# Reshaping a nanobody against the ribosomal silencing factor RsfS

An exposed phenylalanine projects from a helix of the clostridial ribosomal silencing factor RsfS, next to a tyrosine and a patch of hydrophobic side chains. This surface was the target of a designed nanobody. All structures and outcomes described here were computed, and none was checked by experiment.

Target sequence: MEKNDVLKQIIKSIDDKKAQDIVALDVQGISTFADYFVICTGSSNTQVKAIADNIEKELKEKSNLYAMRKEGYQQGHWVLLDYNNIIVHVFLPDDREFYDLERLWGDAKRLEIETILGE

Starting nanobody: QVQLVESGGGLVQAGGSLRLSCAASGRTFSIAAIGWFRQAPGKEREIVGAITWDRGSTYYADSVRGRVTISRDYAQNTVYLQMNSLKPEDTAVYYCAAAGREDVVGGPPDKIYTYWGQGTQVTVSS

Modelled complex:
């Protein structure tokens, strides 16, 4: 319903944990599963888990929203959080480079993170 | 939408080499990655390695690192698994599998492969 508010909360939660290379892709009309992909990098599996934890905490506390699906959390190499129309990917550097979702979805519009955060 | 056919399996002596092929057809434009998997009798299926379709970046499981090479031939839509220094414990059915670009966003690696070949038997004799 309030997609931009949820997207903003997710990106803010990621930024608060000092994730690297935050990217938001608008995949509306391109993907059959989602409207947006949010991609970021943690420098260690501990940071990857901490980023994912903060997203879940903030969305639960502020919006009473729960991920429909969480994958890869135990290993902390690539954590996926599925918020229905927003899919969040938290990667270690090597995993992000191998899968290269940004190139794979290169036809998607890249959103301006600064605009979303409302400087 | 993607069909995969493995070939090249067979019986080989320990220490020998074998090259498996995975021919892709159908909507091959949509392939993001091809993985090689194997399943020995009574064991769970395990990844051997993978290659990204466009970039050719490769990943190898620790159990086979240094003994296998994955490569591709764009002209023939074919991926190869070259196996060297084969051991009896490499005996298994080998599968290739494909992940499309929508599959990859469903992460993690063990759950993104949705198209599978029928498998080819590799038997390594002592």
């Amino acid at each position: 319903m309030e997609k931009n508010d949820v997207l903003k909360q997710i990106i803010k939660s990621i930024d608060d944990k000092k994730a690297q290379d935050i990217v938001a892709l608008d995949v509306q009309g391109i993907s059959t599963f989602a409207d947006y992909f949010v991609i970021c990098t943690g420098s260690s599996n501990t940071q990857v888990k901490a980023i994912a934890d903060n997203i879940e905490k903030e969305l639960k506390e502020k919006s009473n929203l729960y991920a429909m699906r969480k994958e890869g959390y135990q290993q902390g190499h690539w954590v996926l959080l599925d918020y229905n129309n927003i899919i969040v990917h938290v990667f270690l550097p090597d995993d992000r480079e191998f899968y290269d979702l940004e190139r794979l979805w290169g036809d998607a519009k890249r959103l301006e993170i600064e605009t979303i955060l409302g400087e | 939408q993607v069909q995969l056919v493995e070939s090249g399996g067979g019986l080989v002596q320990a220490g020998g080499s074998l090259r498996l092929s995975c021919a892709a057809s159908g909507r091959t434009f949509s392939i993001a990655a091809i993985g090689w998997f194997r399943q020995a009798p009574g064991k769970e299926r395990e990844i051997v390695g993978a290659i990204t379709w466009d970039r050719g970046s490769t990943y190898y499981a620790d159990s086979v690192r240094g003994r296998v090479t994955i490569s591709r031939d764009y002209a023939q839509n074919t991926v190869y698994l070259q196996m060297n220094s084969l051991k009896p414990e490499d005996t298994a059915v080998y599968y290739c599998a494909a992940a499309g670009r929508e599959d990859v966003v469903g992460g993690p690696p063990d759950k993104i492969y949705t198209y599978w070949g029928q498998g080819t038997q590799v038997t390594v004799s002592s």

Residues are numbered sequentially along each chain, without an antibody numbering scheme. At the start, A50, T52, S57 and Y59 of the binder's CDR2 loop surrounded that phenylalanine, target F98. In CDR3, V104 lay against target Y99, L101 and L104, while P108 and P109 reached target E71 and W78, respectively. Each mutant was made from, and compared with, the best design so far, called the working design.

1. The mutant combining A32L, V105I, P108A and P109A came out behind in the prediction. It could not be placed reliably on the target, so its contacts were unknown. Removing both prolines may have loosened CDR3, but no single substitution could be blamed.

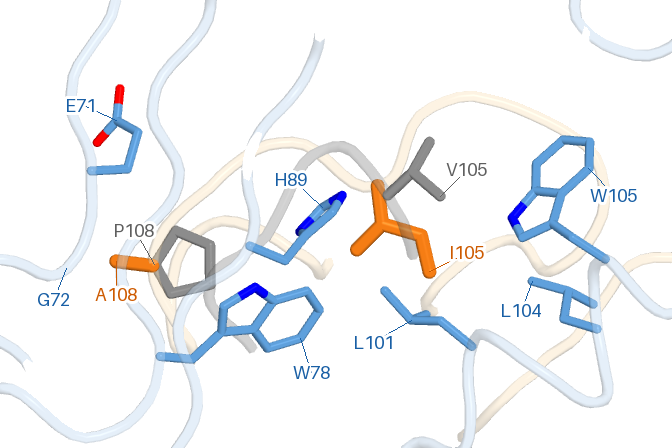
V105I and P108A near target E71, W78 and W105, with old side chains in gray, new ones in orange and target residues in blue. Only one of the repeated predictions is pictured each time, with dashes for its possible hydrogen bonds; a bond that most other predictions lack is treated as absent in the text.

2. R101P, V105A, G106K and T114G together were predicted to be tolerated, without gain, and were not kept. Binder P101 lacked the arginine's salt bridge to target D107 and its hydrogen bond to the target L104 backbone. However, A105 gained a backbone hydrogen bond to target H89, and K106 reached target F33. Gains and losses may have cancelled.

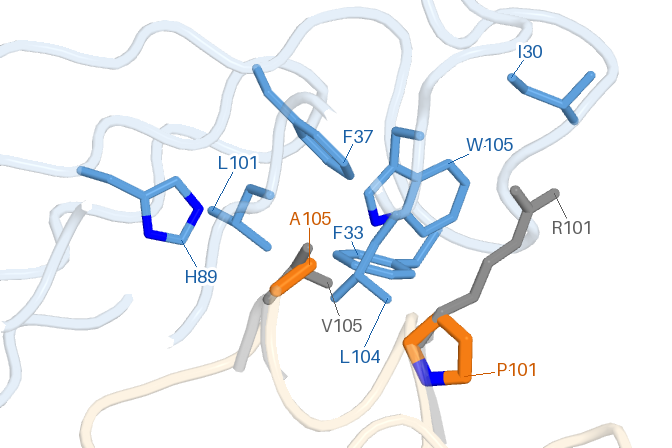
V105A and R101P near target F37, H89, L104 and W105.

3. With A32Y and R55N, the modelled interface improved, and both entered the working design. In CDR1, A32 had touched target L104; the tyrosine lay against target Y99 and hydrogen-bonded to its backbone. Binder Y113 also gained a hydrogen bond to Y99. Replacing R55 removed a salt bridge with target D100, but also a positive charge close to target R103. The two contributions could not be separated.

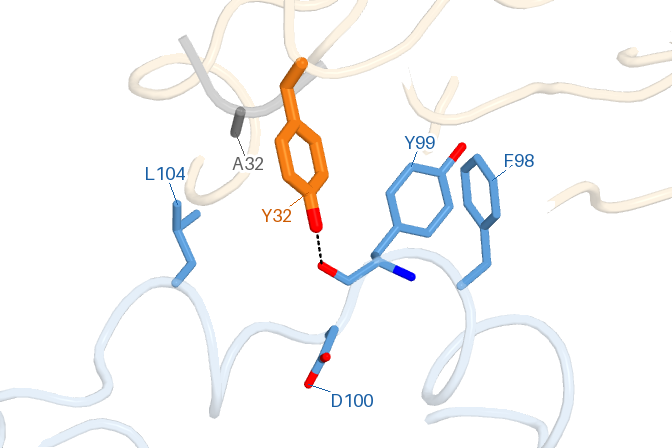
A32Y beside target F98, Y99, D100 and L104.

4. T52R was predicted to be advantageous and was kept. Like threonine, arginine contacted target F98, but it also hydrogen-bonded to that residue's backbone. A long side chain with a donor at its tip can do both jobs, which apparently outweighed a lost salt bridge between binder D54 and target R103.

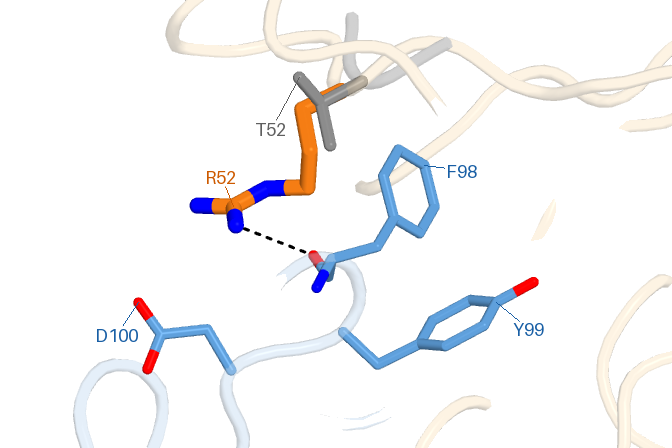
T52R beside target F98, Y99 and D100.

5. G106K, now alone, came out ahead and was carried forward. The backbone hydrogen bond to target R69 survived, and lysine added contact with target F33. Its methylene groups probably covered aromatic surface that glycine could not, a benefit perhaps offset by the other substitutions in mutant 2.

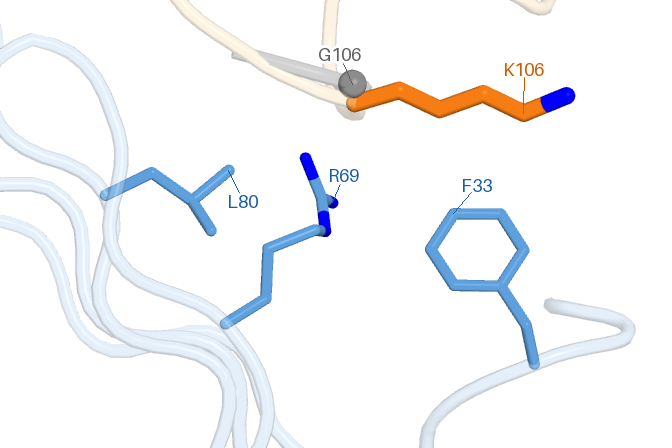
G106K beside target F33, R69 and L80.

6. P109Y was predicted to be severely damaging. Tyrosine retained the proline's contact with target W78, reached target H77 and hydrogen-bonded to target D95, while binder P108 lost target G72. These contacts did not explain so large a setback; the loop may have depended on proline's rigidity.

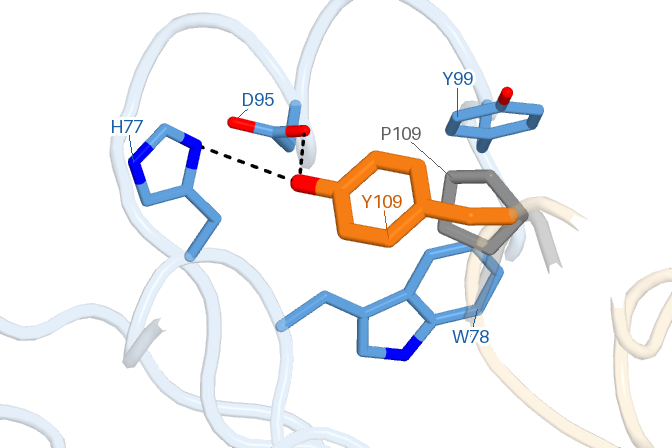
P109Y among target H77, W78, D95 and Y99.

7. The V104W mutant fell far behind in the prediction. Valine had nestled among target Y99, L101 and L104, whereas the mutant had no dependable modelled position. The indole ring was probably too large for this hydrophobic recess.

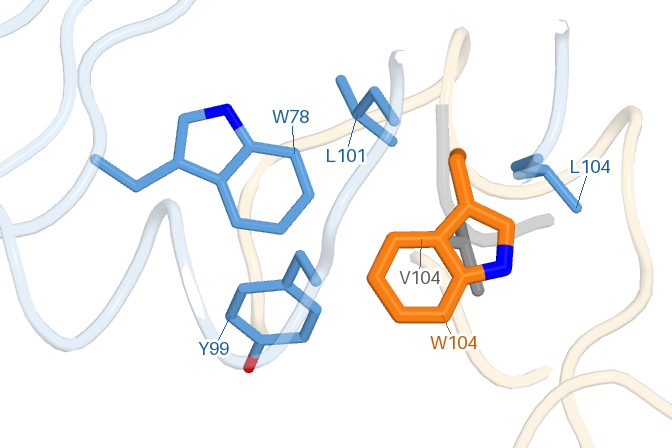
V104W among target W78, Y99, L101 and L104.

8. The modelled interface deteriorated with R52L and I112F. Leucine still touched target F98 but could not hydrogen-bond to its backbone, and phenylalanine met target W78 and Y99 as isoleucine had. Contacts elsewhere shifted, with losses at target D94 and D95. The missing hydrogen bond was a plausible cause, consistent with mutant 4, though not isolated here.

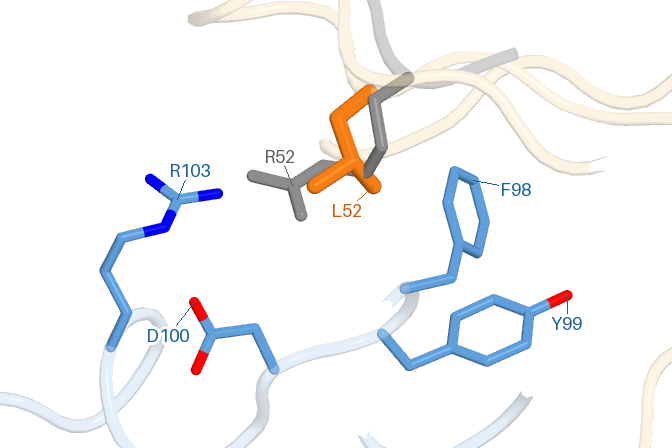
R52L beside target F98, Y99, D100 and R103.

9. I51T with N55V was predicted to be damaging. Before and after, these positions only grazed target F98 and R103, respectively. The cost may have been indirect, since binder A33 lost contact with target F98, Y59 with target D95, and R65 its salt bridge to target D94.

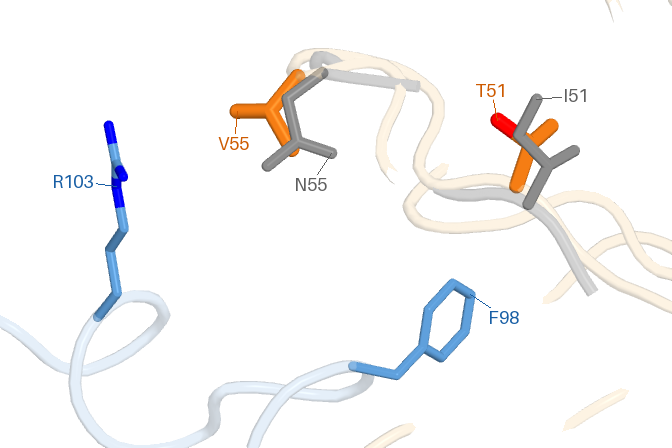
I51T and N55V near target F98 and R103.

10. A mutant carrying T58F, Y59W, V105M and K111F came out behind. Binder W59 held on to target F98 but exchanged D95 for D94, and M105 retained target F33 but exchanged F37 for target W105. Binder V104 also lost target Y99. Several parts of the interface had shifted, leaving the cause unresolved.

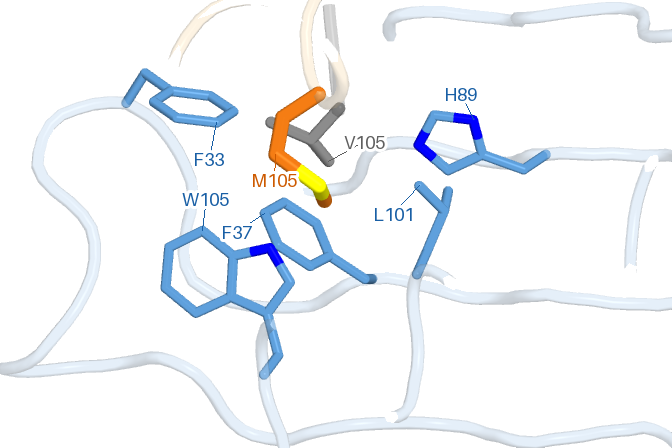
V105M among target F33, F37 and W105.

11. V105W improved the modelled interface and joined the working design. Tryptophan touched the same target residues as valine, F33 and F37, but its broad ring presumably covered them more fully. Bulk that had been predicted to be damaging at binder position 104 was thus favored just one residue along.

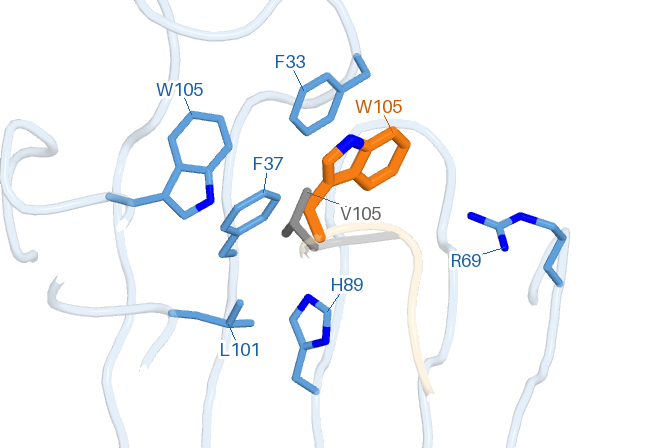
V105W among target F33, F37, R69 and H89.

12. With G107I, the prediction deteriorated sharply. Glycine had only brushed target W78 and L80, and the mutant could not be positioned with confidence. A branched side chain may have lacked room there, or prevented a backbone turn accessible to glycine.

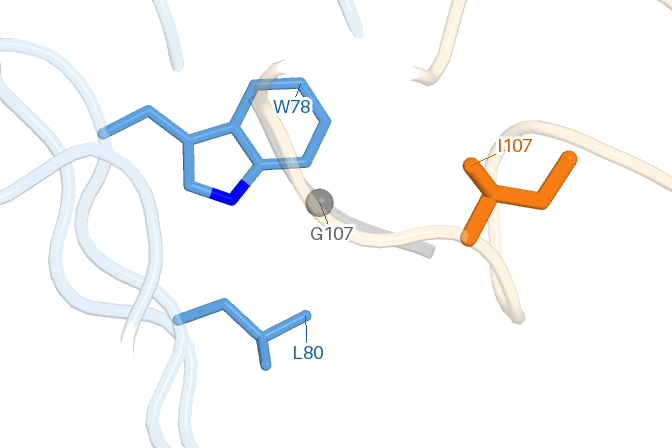
G107I, laid onto the earlier design's pose, near target W78 and L80.

13. Y32S came out far behind in the prediction. Serine lost both the contact with target Y99 and the hydrogen bond to its backbone, and scarcely reached target L104. Binder Y113 also ceased to rest against Y99. A hydroxyl alone seemed insufficient without the ring that carried it to the target.

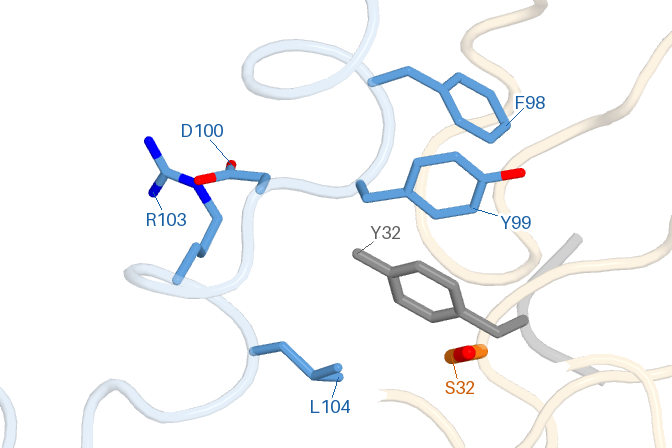
Y32S near target F98, Y99 and L104.

14. Together, V104L and G107S were predicted to be highly damaging. No reliable complex emerged to show what became of the valine's contacts with target Y99, L101 and L104. As in mutants 7 and 12, added bulk at either position may have disturbed a close fit.

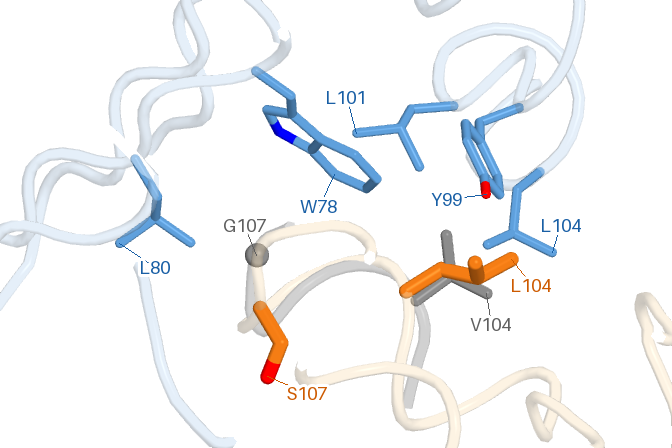
V104L and G107S near target W78, L80, Y99, L101 and L104.

15. The combination of N55R, A99V, G100L and R101P came out ahead and was adopted. Direct contacts offered little explanation: binder V99 and L100 had no persistent target partner, P101 only skimmed target L104, and the restored R55 lay near the like-charged target R103. Binder P109 did gain contact with target Y99, so the substitutions may have adjusted the shape of CDR3.

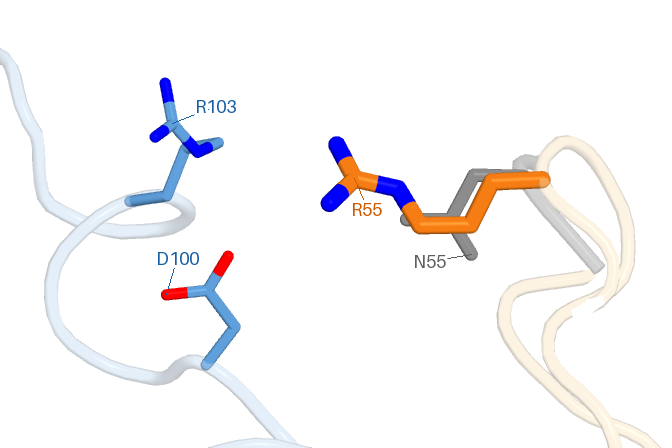
N55R near target D100 and R103.

16. The modelled interface deteriorated greatly with S57L, P108W, P109W and Y113K. The prolines had lain against target E71, G72, W78 and Y99, and Y113 had hydrogen-bonded to Y99; the mutant's placement was uncertain. Loss of the prolines was a reasonable suspect, given mutants 1 and 6, but was not isolated.

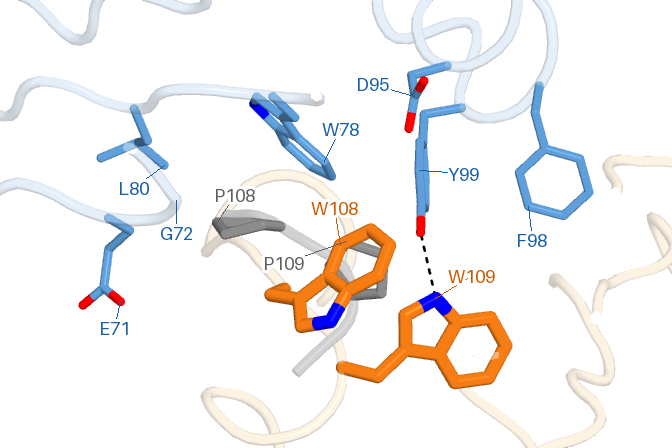
P108W and P109W near target E71, G72, W78 and Y99.

17. Y59H was predicted to be tolerated, with no clear advantage, so tyrosine stayed. Histidine preserved the contacts with target D94, D95 and F98, including the hydrogen bond to D95. Either polar aromatic ring appeared able to fill this role.

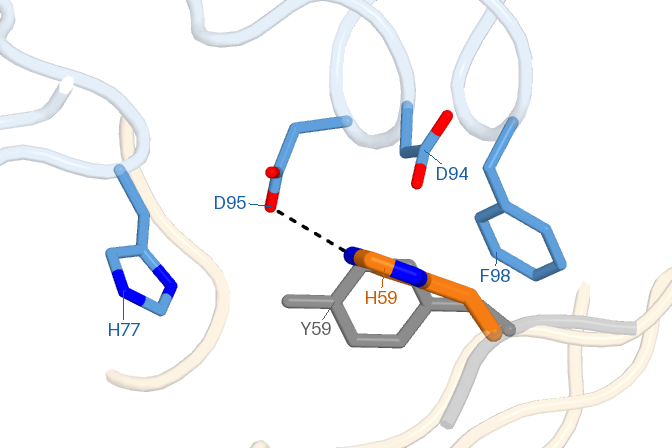
Y59H beside target H77, D94, D95 and F98.

The best design overall was mutant 15, which came out far ahead of the starting nanobody and had a confidently predicted interface. It carried A32Y, T52R, A99V, G100L, R101P, V105W and G106K, with position 55 returned to arginine.

Final nanobody: QVQLVESGGGLVQAGGSLRLSCAASGRTFSIYAIGWFRQAPGKEREIVGAIRWDRGSTYYADSVRGRVTISRDYAQNTVYLQMNSLKPEDTAVYYCAAVLPEDVWKGPPDKIYTYWGQGTQVTVSS

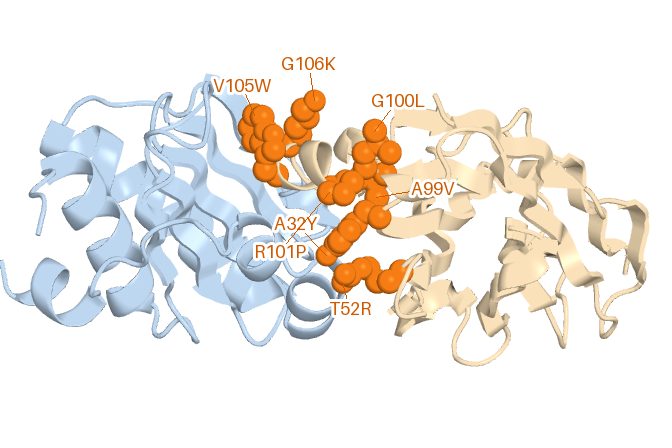
The final complex, with the target in pale blue, the binder in pale orange and side chains that differ from the start as orange spheres.

The predictions favored a binder that enclosed target F98 and Y99 and hydrogen-bonded to their backbone. This called for long-reaching donors, tyrosine at binder position 32 and arginine at 52, supported by a polar aromatic ring at 59 and by I112 and Y113 against target Y99. In CDR3, they favored a compact valine at 104, a broad tryptophan at 105 against target F33 and F37, and lysine at 106. Glycine at 107 and prolines at 108 and 109 then carried the loop across target W78, with K111 pairing with target E71. The changes to avoid, according to the models, were enlarging binder positions 104 or 107, replacing the prolines (most clearly P109), and giving up the hydrogen bonds made from positions 32 and 52.